Interviewer: The target is the cytotoxic translational repressor of a toxin-antitoxin stability system: MAKEKFKVIIVPSFQKEIERIKEKKQLEMIFKSIEKIEKMGKNAIKLLHVRDKYILGEIKFMNPPYRLYVIVNQEDEKFYVVRWEHKEKQQKVINQLTEKLEYAFESGIKNIMELFSH

The starting nanobody is: EVQLVESGGGLVQPGGSLRLSCAASGFTFSSYYMYWVRQAPGKGLEWVSEIDLLDVLSKYPQSVRGRFTISRDNAKNTLYLQMNSLRPEDTAVYYCAKEEESLVTYSGSVPTLVRGQGTLVTVSS

Where do they meet?

Designer: The binder's CDR3 pairs with the target's V8–I10 strand, CDR2 covers a helical surface around target F31, and CDR1 reaches target Q15. Every structure here, and every gain or loss, is computed rather than measured.

Interviewer: What does V104S do? The valine rests against target I9.

Designer: It ranks far lower than the start, with no reliable pose. Losing a nonpolar contact may contribute.

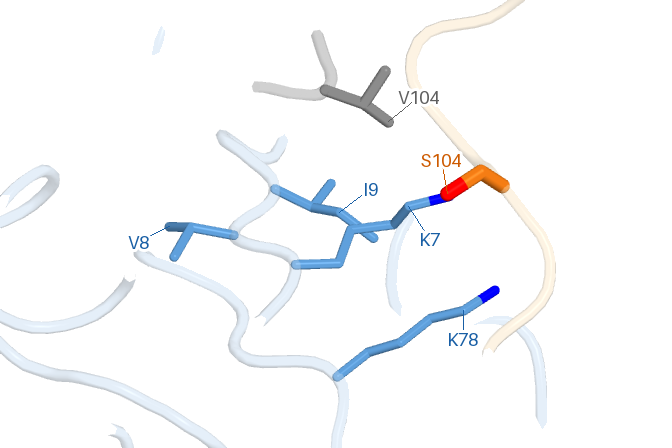
V104S is overlaid on the earlier pose near target K7 and I9, with the old side chain gray, the new orange and target residues blue. Throughout, dashed lines are the polar contacts of just the one model drawn; the text goes by what most predictions agree on, which may be fewer bonds.

Interviewer: And L54H, where leucine touches target I18 and F31?

Designer: That is expected to be a much weaker binder, and its placement is uncertain. Polar histidine probably suits this greasy patch poorly.

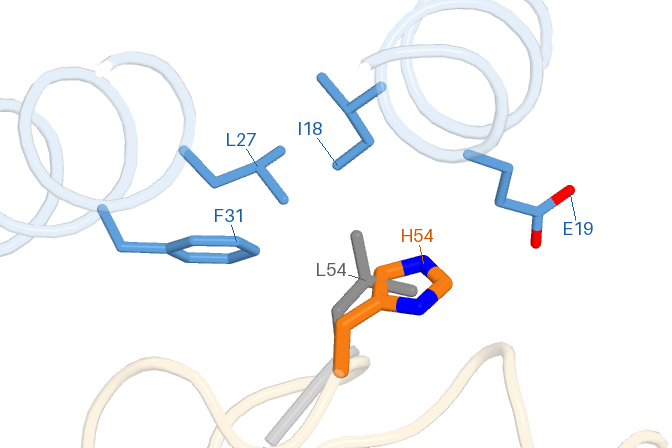
L54H is overlaid on the earlier pose near target I18 and F31.

Interviewer: Next come L103S and T105L. L103 pairs with target I10's backbone and contacts P12, Q15 and M113; T105 hydrogen-bonds to target V8 and E38.

Designer: The predicted effect is strongly negative, leaving no trustworthy complex. Serine offers less packing and leucine lacks threonine's hydroxyl, so either could be responsible.

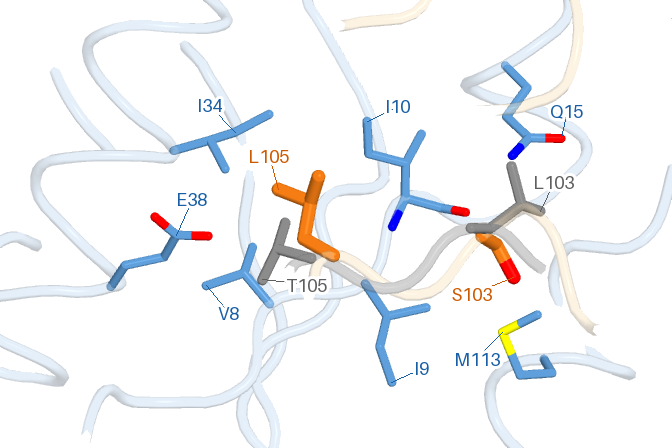
L103S and T105L appear with target V8, I10 and E38.

Interviewer: What about Y33K with L103F? Y33 grazes target I10, F31 and I34, while L103 holds the strand at I10.

Designer: The pair is far inferior by the score, without a dependable pose. A charge beside hydrophobic residues or a bulky ring against the strand might explain it.

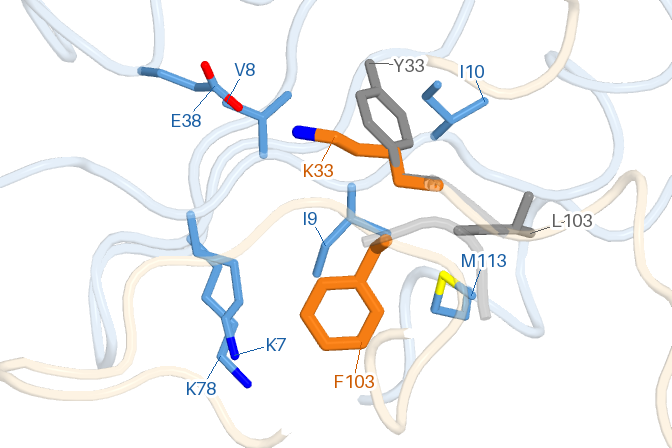
Y33K and L103F are overlaid on the earlier pose near target I9, I10 and M113.

Interviewer: How does L53V fare, given that leucine leans on target I10?

Designer: It ranks much lower and cannot be placed confidently. Valine is also hydrophobic, so reach or shape probably matters.

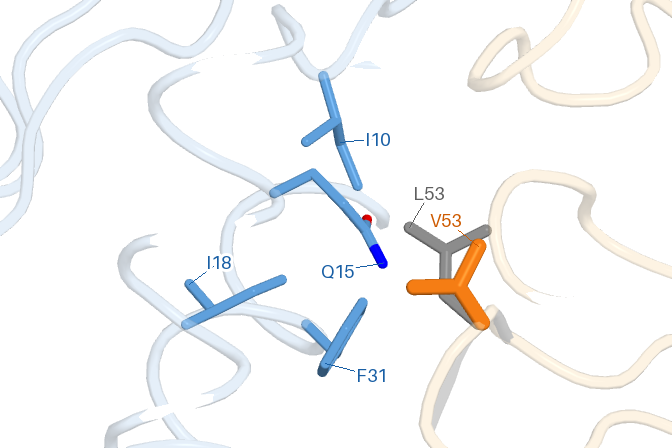
L53V is shown with target I10, Q15 and I18.

Interviewer: Suppose V104S comes with P111E. V104 touches target I9, and P111 has no lasting contact.

Designer: This ranks higher than the start and becomes the current lead. S104 hydrogen-bonds to target K7, and binder E101 gains salt bridges to target K7 and K78. Since V104S alone does badly, P111E makes the difference in this pairing. E111 has no steady partner, so perhaps replacing the rigid proline lets the loop settle differently.

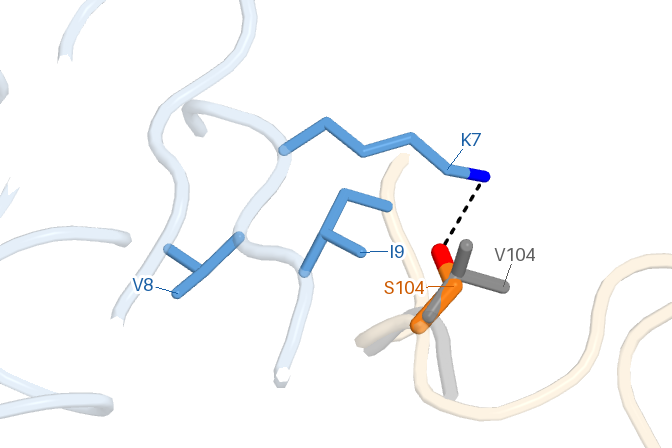
V104S is shown beside target K7, V8 and I9.

Interviewer: On that lead, what of S30I and L57V? S30's backbone hydrogen-bonds to target Q15, and L57 lies against target F31 and K32.

Designer: The predicted effect is negative. I30 packs against target E19 in place of the Q15 bond, V57 keeps the same partners, and binder K59 loses its salt bridge to target E35. The lost polar contacts may outweigh the new packing.

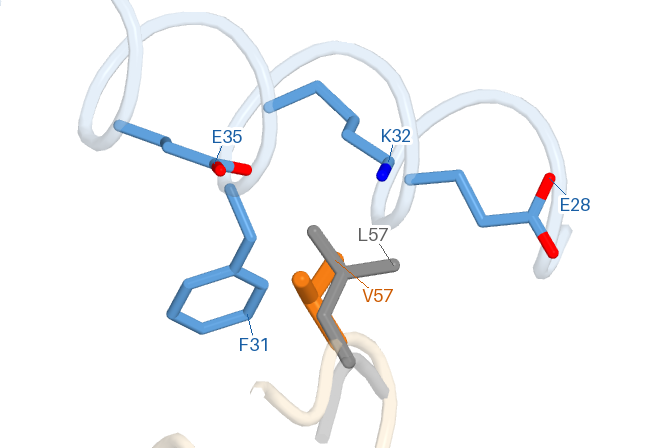
L57V appears with target F31, K32 and E35.

Interviewer: And S31Q with V56F? S31 hydrogen-bonds to target Q15; V56 sits among target L27, E28 and F31.

Designer: A much weaker binder is expected, with no convincing pose. Either larger side chain could crowd its site.

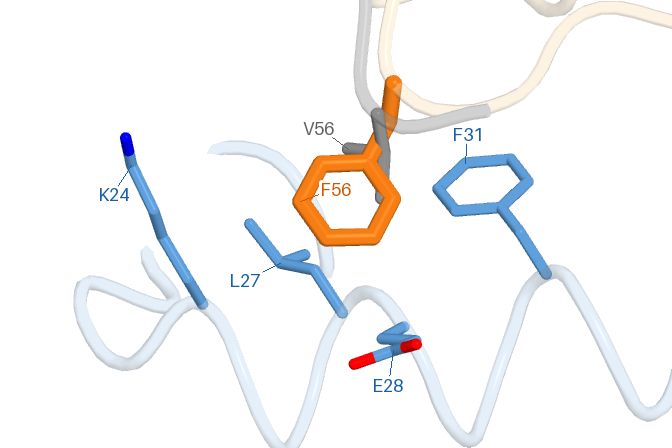
V56F is drawn with target L27, E28 and F31.

Interviewer: S31L and L103Y change that same serine and the leucine touching target I10, P12 and Q15. What happens?

Designer: They rank far below the current lead, and the arrangement is unresolved. Leucine cannot supply serine's hydroxyl, and tyrosine may be too large.

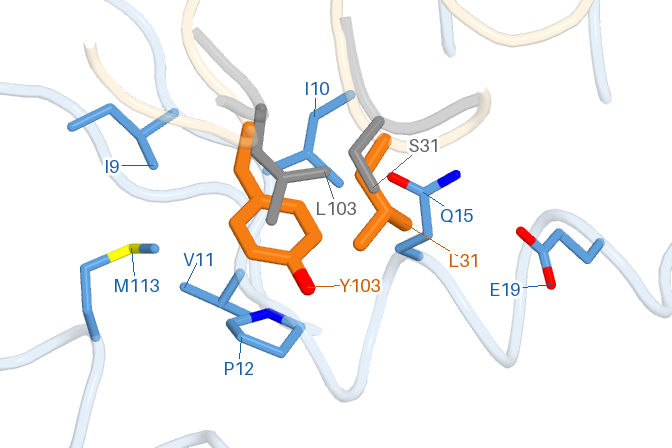
S31L and L103Y appear near target I10, P12 and Q15.

Interviewer: What about S30L and S31Y, replacing both serines bonded to target Q15?

Designer: By the score, that is greatly inferior. No reliable complex emerges, but this edge may have little room for bulk.

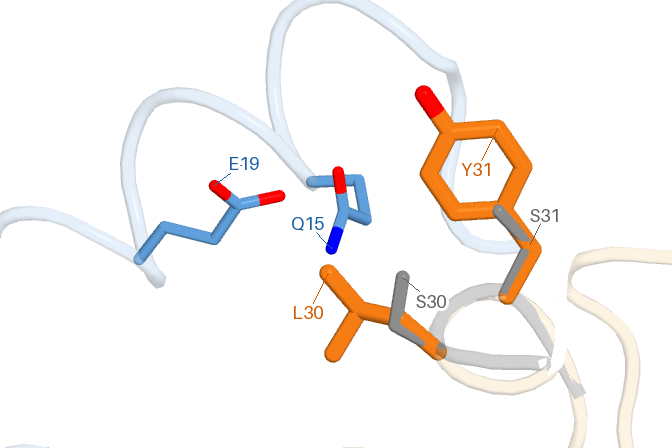
S30L and S31Y are shown with target Q15 and E19.

Interviewer: The next round is S107W, at a serine touching target K7.

Designer: It is expected to be a stronger binder and becomes the current lead. Yet W107 only brushes target E4, and binder K59 loses its bridge to target E35. The contacts don't explain the gain, though they suggest that bridge is dispensable.

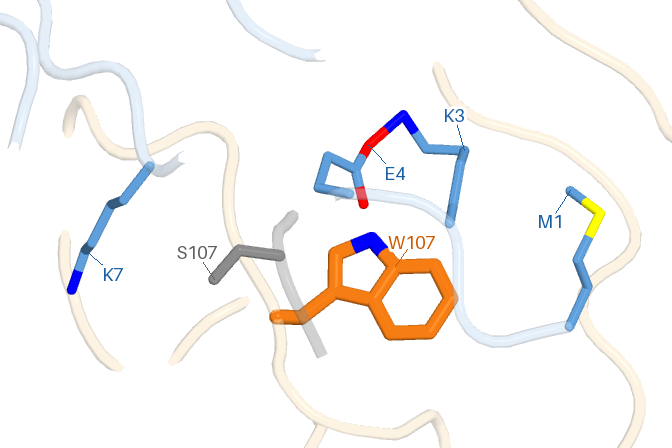
S107W appears with target K3, E4 and K7.

Interviewer: How about V56L and Y106W? V56 meets target L27, E28 and F31, while Y106 has no consistent partner.

Designer: The predicted effect is sharply negative, with no credible pose. Both variants enlarging position 56 fare badly, hinting at a tight fit, but each carries a second mutation.

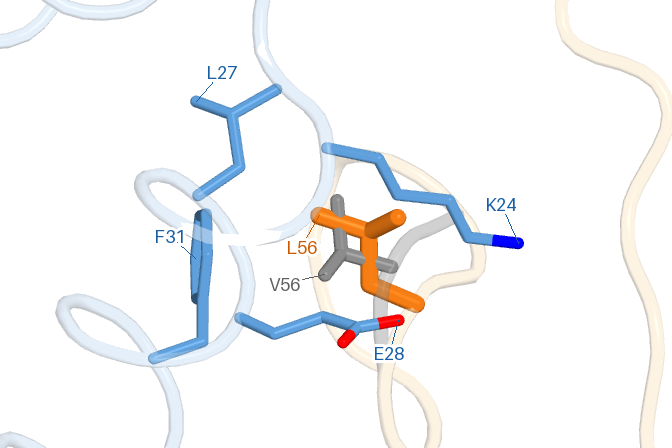
V56L is shown among target L27, E28 and F31.

Interviewer: And S104Y with W107Y? In the current lead, S104 skims target K7 and V8, and W107 skims target E4.

Designer: That ranks lower. Y104 packs against target K7 and I9, Y107 holds no steady contact, and binder E101 loses its salt bridge to K7. The added packing may not repay that loss.

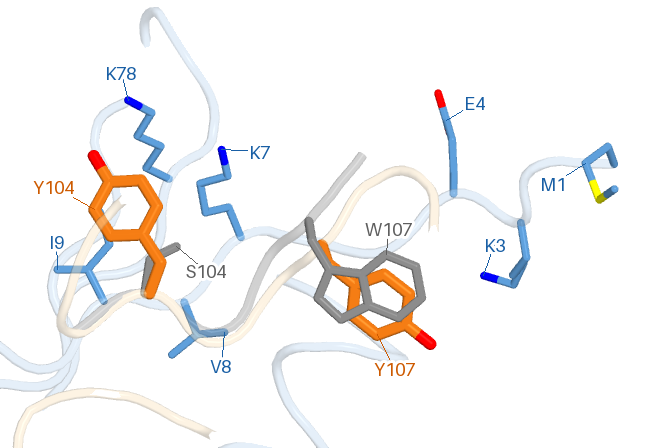
S104Y and W107Y appear with target E4, K7 and I9.

Interviewer: What follows from D52F and G108I? D52 contacts target F31; G108 touches nothing consistently.

Designer: The variant is far inferior by the score, and its position is uncertain. Phenylalanine might crowd F31, or the loop might need glycine's flexibility.

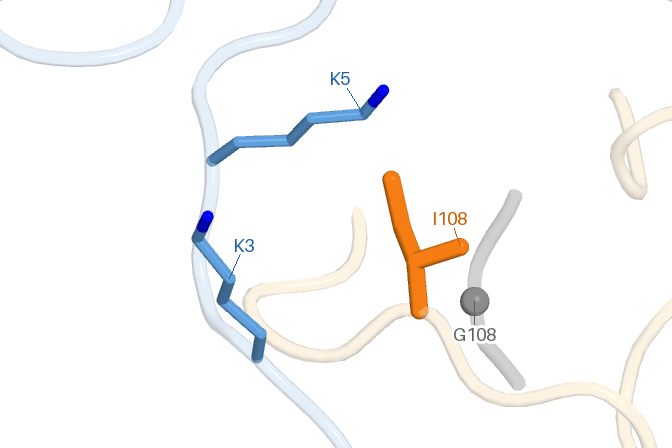
G108I is drawn near target K3 and K5.

Interviewer: Consider Y33F with E99N. Y33 lightly touches target I10, F31 and I34, and E99 lacks a stable contact.

Designer: The predicted effect is positive, so both join the current lead. F33 packs against target I10, N99 has no steady partner, and binder L54 loses its contact with target F31. Dropping the hydroxyl may suit this nonpolar patch, although neither mutation is tested alone.

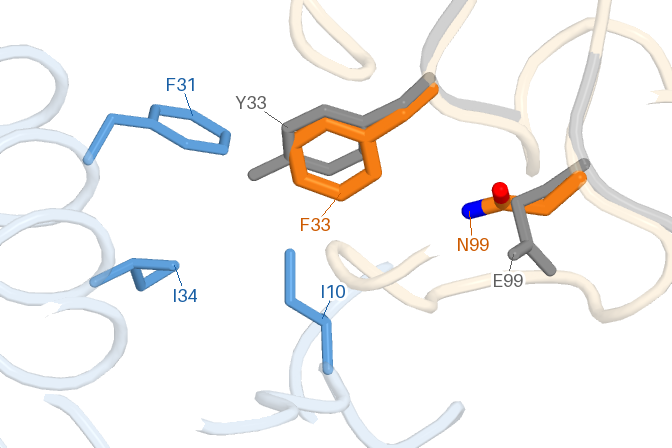
Y33F and E99N are shown with target I10, F31 and I34.

Interviewer: And E50Y with W107I? E50 forms a salt bridge with target K3 but lies near the like-charged target E38; W107 now grazes target A2.

Designer: This is expected to be a weaker binder. Y50 has no lasting contact, I107 touches target K7, and binder L54 regains target F31, while binder K59 loses its bridge to E38. The lost charge pairs plausibly cost more than the packing returns.

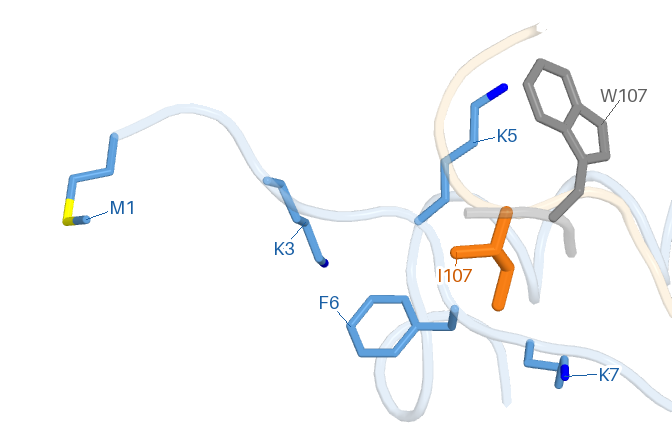
W107I appears with target K3, F6 and K7.

Interviewer: Which design is best overall?

Designer: The one carrying Y33F, E99N, V104S, S107W and P111E, which ranks far higher than the start and has a confidently predicted interface: EVQLVESGGGLVQPGGSLRLSCAASGFTFSSYFMYWVRQAPGKGLEWVSEIDLLDVLSKYPQSVRGRFTISRDNAKNTLYLQMNSLRPEDTAVYYCAKNEESLSTYWGSVETLVRGQGTLVTVSS

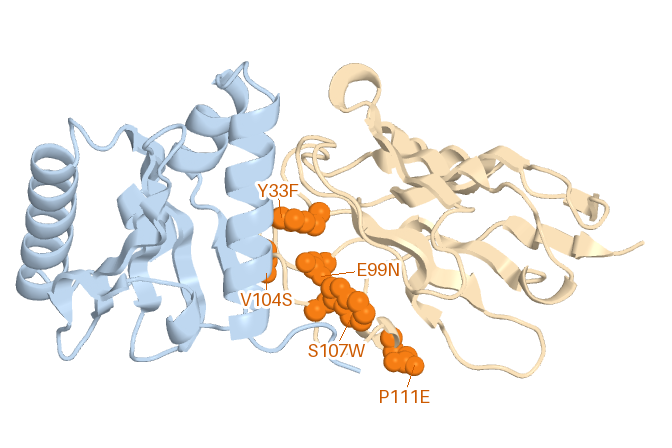
The final complex shows the target in pale blue and the binder in pale orange, with side chains that differ from the start as orange spheres.

Interviewer: So what does this target want from a binder?

Designer: The predictions favor backbone pairing with the target's strand through binder L103 and T105, with leucine supplying packing and threonine a hydroxyl. They also favor closely fitted hydrophobic side chains: binder F33 and L53 on target I10, L54 on target I18, and V56 and L57 around target F31.

Around that core, they favor small serines at binder positions 30 and 31 beside target Q15, and complementary charges, with binder E50, K59 and E101 facing target K3, E38 and K7 respectively. Binder W107 is preferred for unclear reasons, and S104 is favored only alongside E111.

They argue against shortening binder L53 or putting histidine at 54. Extra bulk at binder positions 31, 52, 56, 103 and 108 also looks risky, though that evidence comes entirely from paired mutations.